# Reviewing a minibinder against 3-dehydroquinate dehydratase

The binder covered a surface of 3-dehydroquinate dehydratase made of an exposed strand, the loops around it and a neighbouring helix near the C-terminus. The starting design, an 81-residue minibinder, laid its fourth strand along that strand and its first helix against that helix. All structures were computed, and every change in binding came from a model's assessment of the interface, not from measurement.

Target sequence: MSSTILVIHGPNLNLLGKREPEVYGHLTLDNINRQLIAQAEQASITLDTFQSNWEGAIVDRIHQAQTEGVKLIIINPAALTHTSVALRDALLGVAIPFIEVHLSNVHAREAFRHHSYLSDKAIGVICGLGAKGYSFALDYAIEKIQPSNPN

Starting binder: HKKEKFIIEAKKKGGKEKAIVYMKRDLKEDNRSSFYVKIGDRIIIVGRDFDKALEKLIIKILKSLGFEAEIKKFKKEFKKK

Modelled complex:
Amino acid sequence: MSSTILVIHGPNLNLLGKREPEVYGHLTLDNINRQLIAQAEQASITLDTFQSNWEGAIVDRIHQAQTEGVKLIIINPAALTHTSVALRDALLGVAIPFIEVHLSNVHAREAFRHHSYLSDKAIGVICGLGAKGYSFALDYAIEKIQPSNPN
Amino acid sequence: HKKEKFIIEAKKKGGKEKAIVYMKRDLKEDNRSSFYVKIGDRIIIVGRDFDKALEKLIIKILKSLGFEAEIKKFKKEFKKK
């Protein structure tokens, strides 16, 4: 039996590598997802990805994650970081541990806690490392769900 | 002000930047400690419940970013005013 990790990408992240590559990098979202799937595969972990521009679709996907037995969520909420109580409540309601990721440097002191509806409840926040932030979050997720380190 | 305890300090080979891993205790949050990974003036990782698995992961991340080869651990506590 393999454990499942879900990676959620919020609004507009489908445009990565196509707009403002000097700000967000040249990797497309598909490139990032393929790299993460391969990384999880090396650890014999099933990983799924999901992106939507619709808050409600993301909420529904989080609800479905509970039904599917997802063990940990990696989420880049994009603008929903700063606006969405609904996203916060969905993550807390399913009680699945999650890691928050941001591509750019959001200047992190108390700001993580005051400018994000998620950061105070996340396992951790990774920011300012571009696409590598996803890879590092996944390394952490794999360590947490192995039999010797249960969530 | 919160009490800080440095855990790891690393330098880039041939560079000026330092990476610092430290903990702060927040008494208002049930005495839980947050850990921080800071490169220069930028905080790049904030997390909770620092343990051995996280330490190993953070060292791996720092090495992948070019920080080596003498990673100092268990620095003395700082008291900020």

Initially, binder I44, V46 and R48 made backbone hydrogen bonds with target C127, V125 and I123, respectively. Binder L54, L57 and I61 rested on the target's aromatic Y140 and F136, and binder K60 formed a salt bridge with target D139. Each candidate was made from the best design so far, called the parent sequence, and edited positions always refer to the binder.

## 1. Positions 29 and 54

With E to H at position 29 and L to E at position 54, the binder's predicted hold on the target was about unchanged. Neither residue at loop position 29 made steady contact. In the first helix, E54 lay against target Y140 as leucine had and added a hydrogen bond to it, while binder R48 lost one to the backbone of target D120. These changes may have offset each other. The parent sequence stayed.

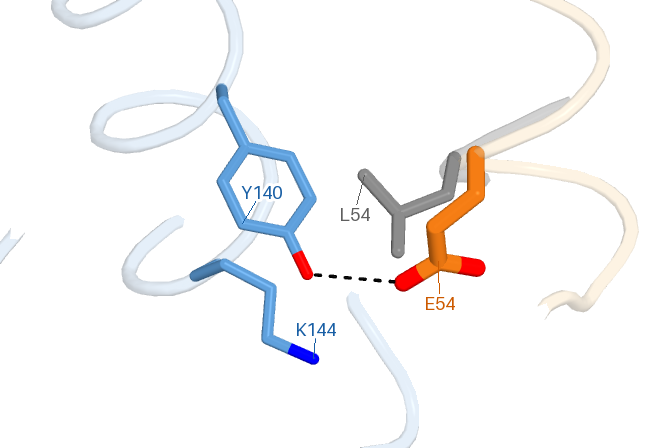
L to E at position 54 near target Y140 and K144, with the old side chain gray, the new one orange and target residues blue. Only one of the repeated predictions is pictured each time, with dashes for its possible hydrogen bonds; the description keeps to bonds found in a majority of the models.

## 2. Positions 57 and 60

With L to A at position 57 and K to Y at position 60 in place, predicted binding fell sharply, and the candidate could not be placed reliably on the target. Alanine removed most of the side chain that had met target Y140, and tyrosine lacked the charge to pair with target D139. Either helix edit could have been responsible, and neither was kept.

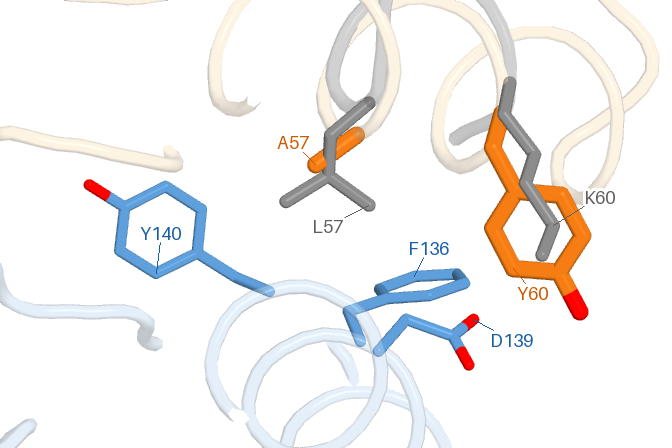
L to A at position 57 and K to Y at position 60, with target F136, D139 and Y140.

## 3. Positions 42 and 48

Assessed with R to T at position 42 and R to N at position 48, the candidate was predicted to underperform the parent sequence. Its placement was uncertain, so the new contacts were unknown. On the strand, R42 had only grazed target N105 and G128. In the following loop, R48 had hydrogen-bonded to the backbone of target D120, which the shorter asparagine might not have reached. Both arginines stayed.

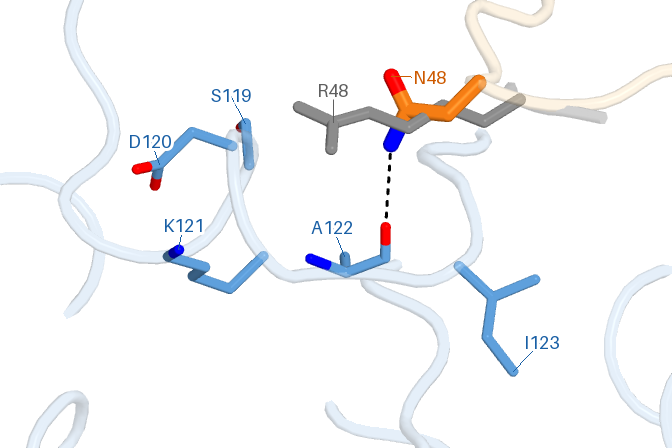
R to N at position 48 beside the target stretch from S119 to I123.

## 4. Positions 52 and 64

Incorporating K to R at position 52 and S to Y at position 64 boosted predicted affinity. Serine had hardly reached target K132 and F136, whereas the tyrosine ring settled against both and against L129. R52 brushed target P150, where lysine had made no steady contact. Elsewhere, binder D41 gained a backbone hydrogen bond to target N105, and binder D49 and A53 engaged target K144. The ring plausibly helped by covering nonpolar surface, although its share was not isolated. Both edits entered the parent sequence.

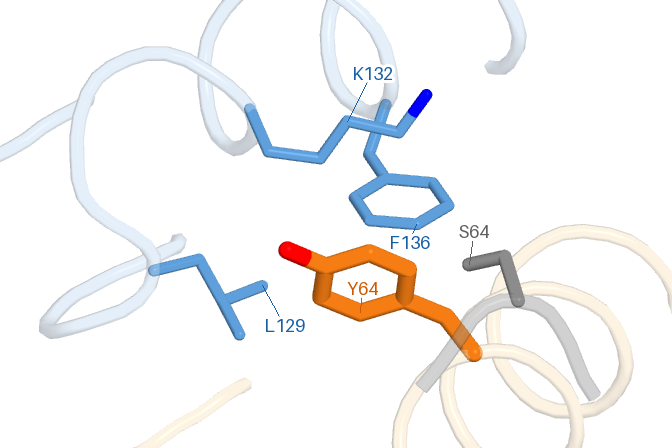
S to Y at position 64, with target L129, K132 and F136.

## 5. Position 78

With F to Y at position 78, the modelled hold loosened. This site in the second helix had no steady target contact before or after. Even so, binder D41, D49 and K56 lost their polar links to target N105, K144 and S148, respectively. The added hydroxyl may have disturbed the binder's own packing, but the contacts did not establish a cause. The edit was dropped.

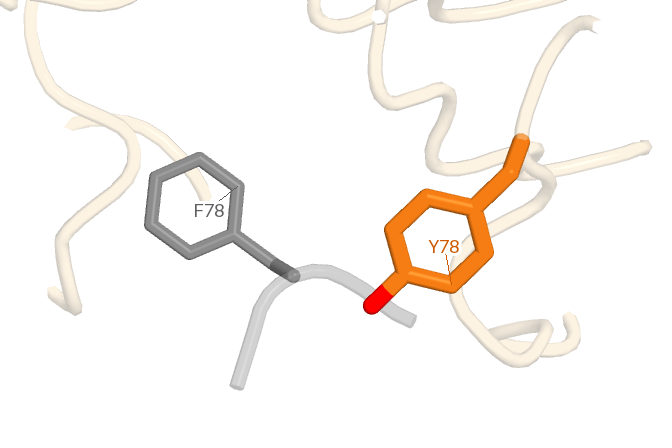
F to Y at position 78, with the old binder overlaid on the new pose and no target residue near enough to draw.

## 6. Positions 42 and 64

With R to K at position 42 and Y to F at position 64 in place, predicted binding fell. R42 had made a backbone hydrogen bond to target N105 in this parent sequence, but lysine merely skimmed that residue. Phenylalanine still met target K132 and F136 but no longer L129, and binder R48 lost its backbone pairing with target I123. Both conservative edits thus shed contacts, and neither was retained.

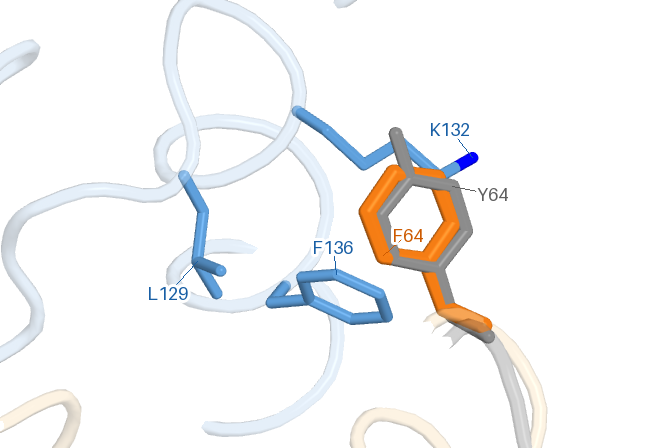
Y to F at position 64, with target L129, K132 and F136.

## 7. Positions 44 and 65

Assessed with I to V at position 44 and L to E at position 65, the candidate outperformed the parent sequence in the prediction. V44 preserved the backbone bond with target C127, while side-chain contact moved from target N105 and H107 to L129. Glutamate at 65, like leucine, only grazed target L129. Binder I43 gained contact with target R109, and binder D41 lost its bond to target N105. The smaller, strand-favoring valine may have seated better, or glutamate may have suited a largely exposed helix site. Both were carried forward.

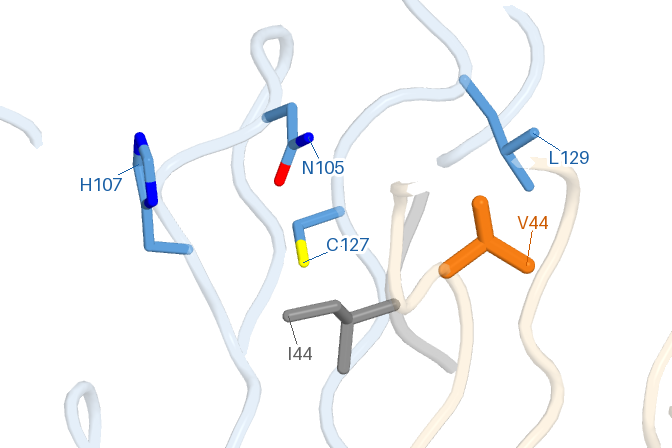
I to V at position 44, with target N105, H107, C127 and L129.

## 8. Positions 54 and 64

Incorporating L to I at position 54 and Y to S at position 64 reduced predicted affinity. Isoleucine met target Y140 more fully than leucine had. Serine hydrogen-bonded to target K132 and still touched F136, but offered much less surface than the ring. Binder R48 switched a hydrogen bond from the backbone of target S119 to that of K121, and binder D49 lost its salt bridge with target K144. The result was consistent with a preference for tyrosine at 64, though isoleucine also favors helices less than leucine. The parent sequence stood.

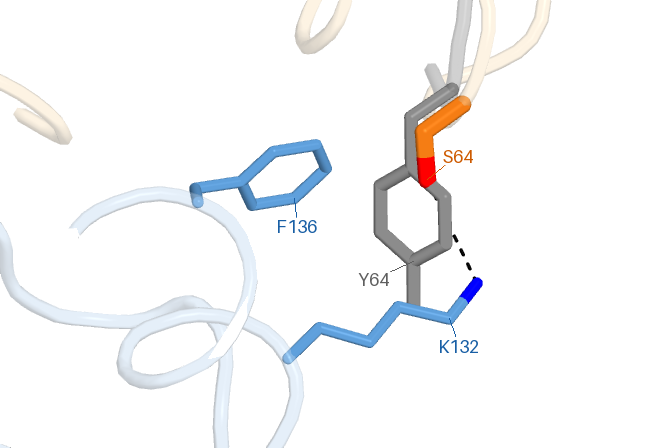
Y to S at position 64, with target K132 and F136.

## 9. Positions 41 and 52

With D to Q at position 41 and R to A at position 52, the predicted hold loosened. In its loop, Q41 gained slight contact with target N105 where aspartate had none that was steady. Alanine gave up arginine's light touch on target P150 and N151. Such marginal changes did not clearly explain the decline, and the candidate was set aside.

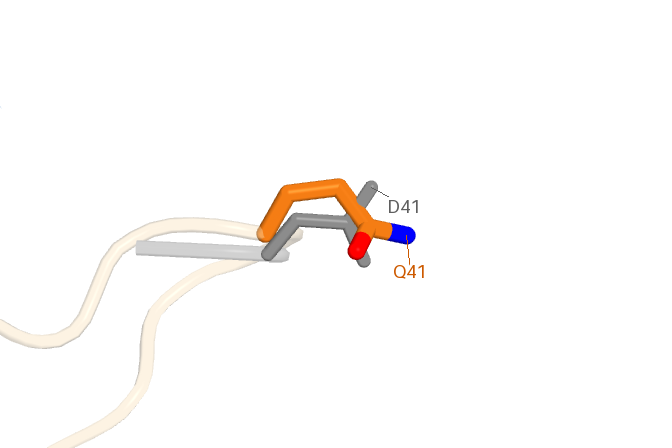
D to Q at position 41, with no target residue near enough to draw.

## 10. Positions 54 and 65

With L to P at position 54 and E to P at position 65 in place, predicted binding fell steeply, and no dependable binding arrangement emerged. The original residues had only brushed target Y140 and L129, respectively. Proline cannot donate a backbone hydrogen bond, so the likelier cause was distortion of the first helix, which held both sites. Neither edit was kept.

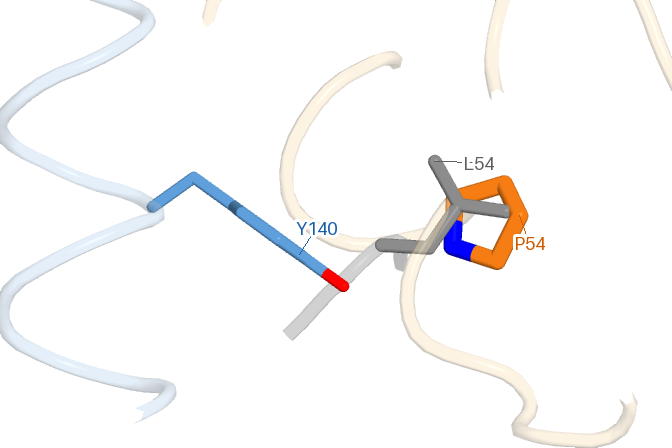
L to P at position 54 near target Y140.

## 11. Positions 43 and 51

Assessed with I to F at position 43 and D to V at position 51, the candidate was predicted to underperform the parent sequence by a wide margin, with its position on the target uncertain. I43 had rested against target R109, where a larger ring might have crowded the paired strands. Valine at loop position 51 could not replace aspartate's salt bridge with target K144. Both edits were discarded.

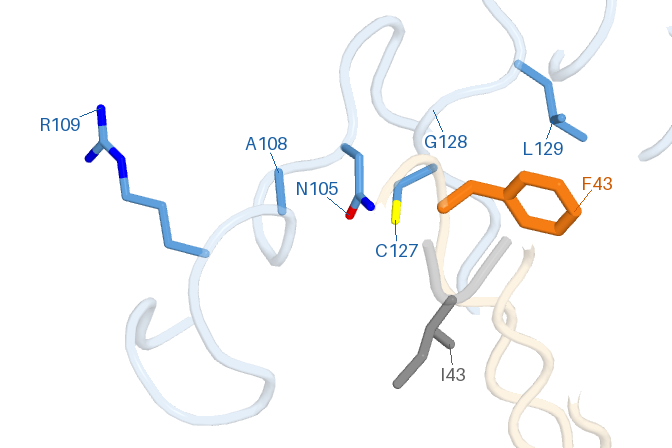
I to F at position 43, with target N105, A108, R109 and C127 to L129.

## 12. Position 37

Incorporating V to L at position 37 boosted predicted affinity. Neither side chain made steady target contact from this site in the third strand. Binder R48 gained a hydrogen bond to the backbone of target D120, while binder D49 lost its salt bridge with target K144. The effect was presumably indirect, perhaps through packing within the binder. L37 joined the parent sequence.

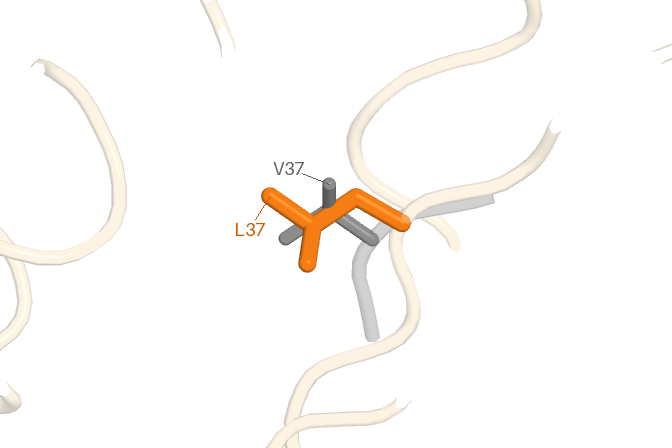
V to L at position 37, with no target residue near enough to draw.

## 13. Positions 48 and 65

With R to E at position 48 and E to L at position 65, the modelled hold loosened greatly. E48 kept the backbone pairing and contact with target I123 but lost arginine's interactions with D120. Placing a negative charge near that aspartate was probably unfavorable. L65 made fuller contact with target L129 than glutamate had, yet did not rescue the candidate. The parent sequence remained.

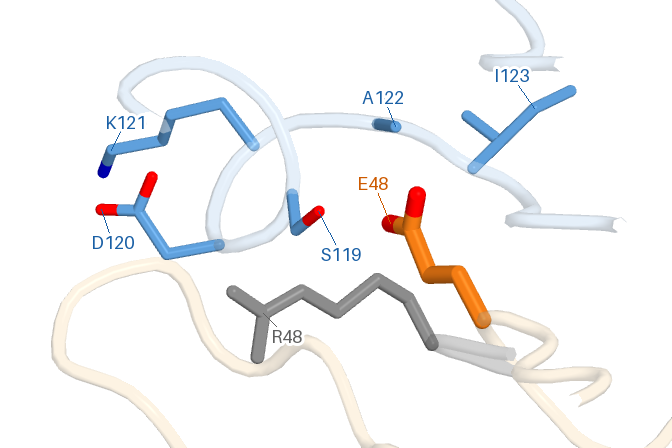
R to E at position 48, with target S119 to I123, including D120.

## 14. Positions 31 and 42

With N to F at position 31 and R to Q at position 42 in place, predicted binding dropped markedly. Position 31, in the third strand, made no steady target contact either way. Q42 still grazed target N105 but no longer G128 or L129. Meanwhile, binder I45 gained contact with target I126, and binder D49 regained its salt bridge with target K144. The contacts did not account for so large a loss. Neither edit was adopted.

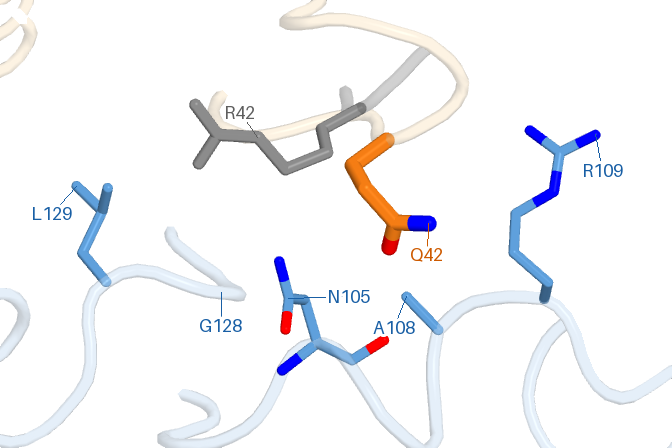
R to Q at position 42, with target N105, A108, R109, G128 and L129.

## 15. Positions 43 and 49

Assessed with I to L at position 43 and D to N at position 49, the candidate was predicted to underperform the parent sequence. Leucine brushed target N105 and C127 just as isoleucine had. The neutral N49 lost aspartate's slight contact with target K144, and neighbouring binder R48 lost its backbone bond with target I123. The end of the strand pairing may have frayed. The edits were dropped.

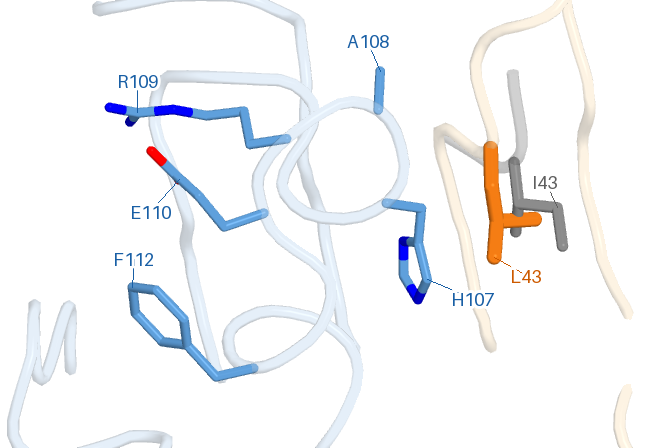
I to L at position 43, with target H107 to E110 and F112.

## 16. Positions 43 and 48

Incorporating I to E at position 43 and R to V at position 48 reduced predicted affinity. E43 remained peripheral, skimming target H107 and C127 rather than N105 and C127. V48 preserved the interactions with target I123 but lost those with D120. This again suggested that arginine supplied something beyond backbone pairing, and the parent sequence was retained.

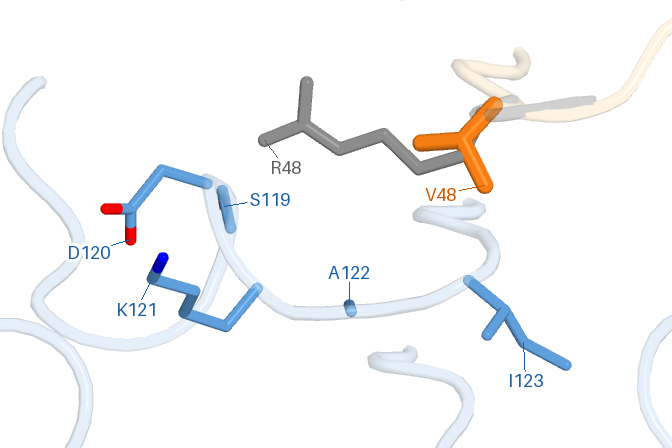
R to V at position 48 beside target S119 to I123.

## 17. Positions 44 and 47

With V to L at position 44 and G to M at position 47, the predicted hold was essentially unchanged. L44 kept valine's contacts and added target G128. Where glycine had grazed target I123 and G124, methionine lay against G124, I126 and Y140. Binder I45 and D49 gained contacts with target I126 and K144, respectively, while binder V46 lost its packing against target V125. The strand apparently accommodated the added bulk without net benefit, so the parent sequence stayed.

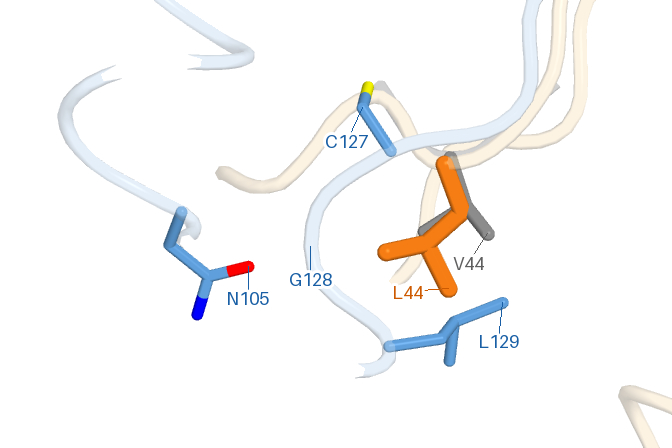
V to L at position 44, with target N105, C127, G128 and L129.

## 18. Positions 46 and 49

With V to Q at position 46 and D to Q at position 49 in place, predicted binding fell sharply. Q46 kept valine's interactions with target V125 and added a hydrogen bond to H107. However, Q49 lost touch with target K144, and binder R48 lost both backbone pairing and packing with target I123. As in candidate 15, replacing D49 coincided with weaker pairing next door, although losing the strand-favoring valine could also have mattered. Neither edit was kept.

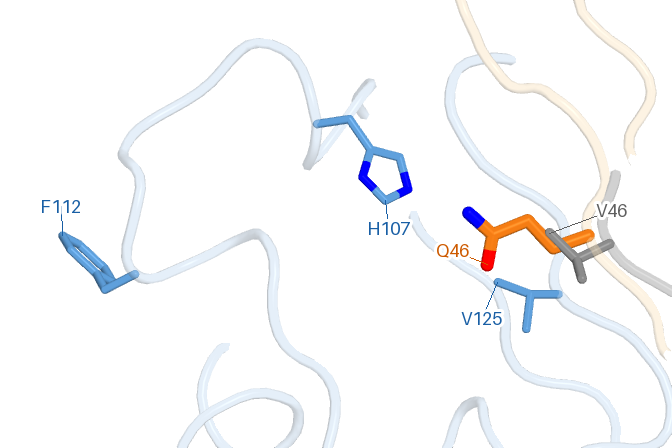
V to Q at position 46, with target H107, F112 and V125.

## The resulting design

Candidate 12 was the best overall, with a confidently modelled interface and a prediction far better than the start's. It carried V to L at position 37, I to V at position 44, K to R at position 52, S to Y at position 64 and L to E at position 65.

Final binder: HKKEKFIIEAKKKGGKEKAIVYMKRDLKEDNRSSFYLKIGDRIVIVGRDFDRALEKLIIKILKYEGFEAEIKKFKKEFKKK

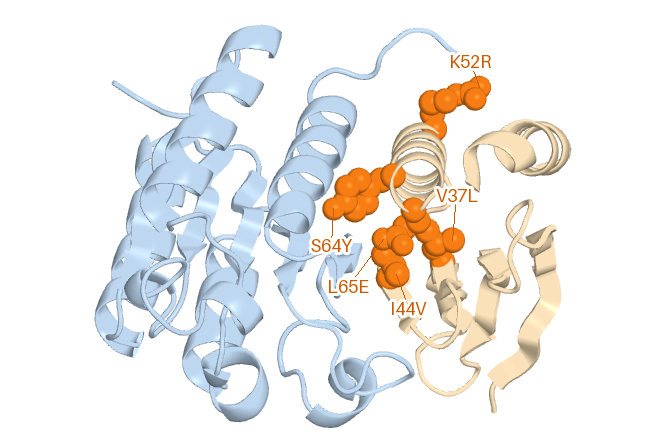
The whole final complex, with the target pale blue, the binder pale orange and side chains that differ from the start as orange spheres.

## What the target wanted

The predictions favored a strand paired with target C127, V125 and I123 through binder positions 44, 46 and 48. Nonpolar side chains suited 44 and 46, with valine at both in the best design. Arginine, which reached target D120, was preferred at 48.

Along the helix, the favored design placed binder A53, L57, I61 and Y64 over the nonpolar surface formed by target I126, L129, F136 and Y140. Charged residues lined this patch: binder D51, K56 and K60 paired with target K144, E143 and D139, respectively, and binder R52 rested against target P150.

The predictions argued against helix prolines, an acidic residue at 48, a smaller side chain at 64, and stripping the packing and charge from 57 and 60. Every candidate replacing binder R42, I43 or D49 also declined. All these cautions came from paired edits, so individual blame remained uncertain. Extra contacts alone did not ensure a better prediction, while the single edits away from the interface favored leucine at 37 and phenylalanine at 78.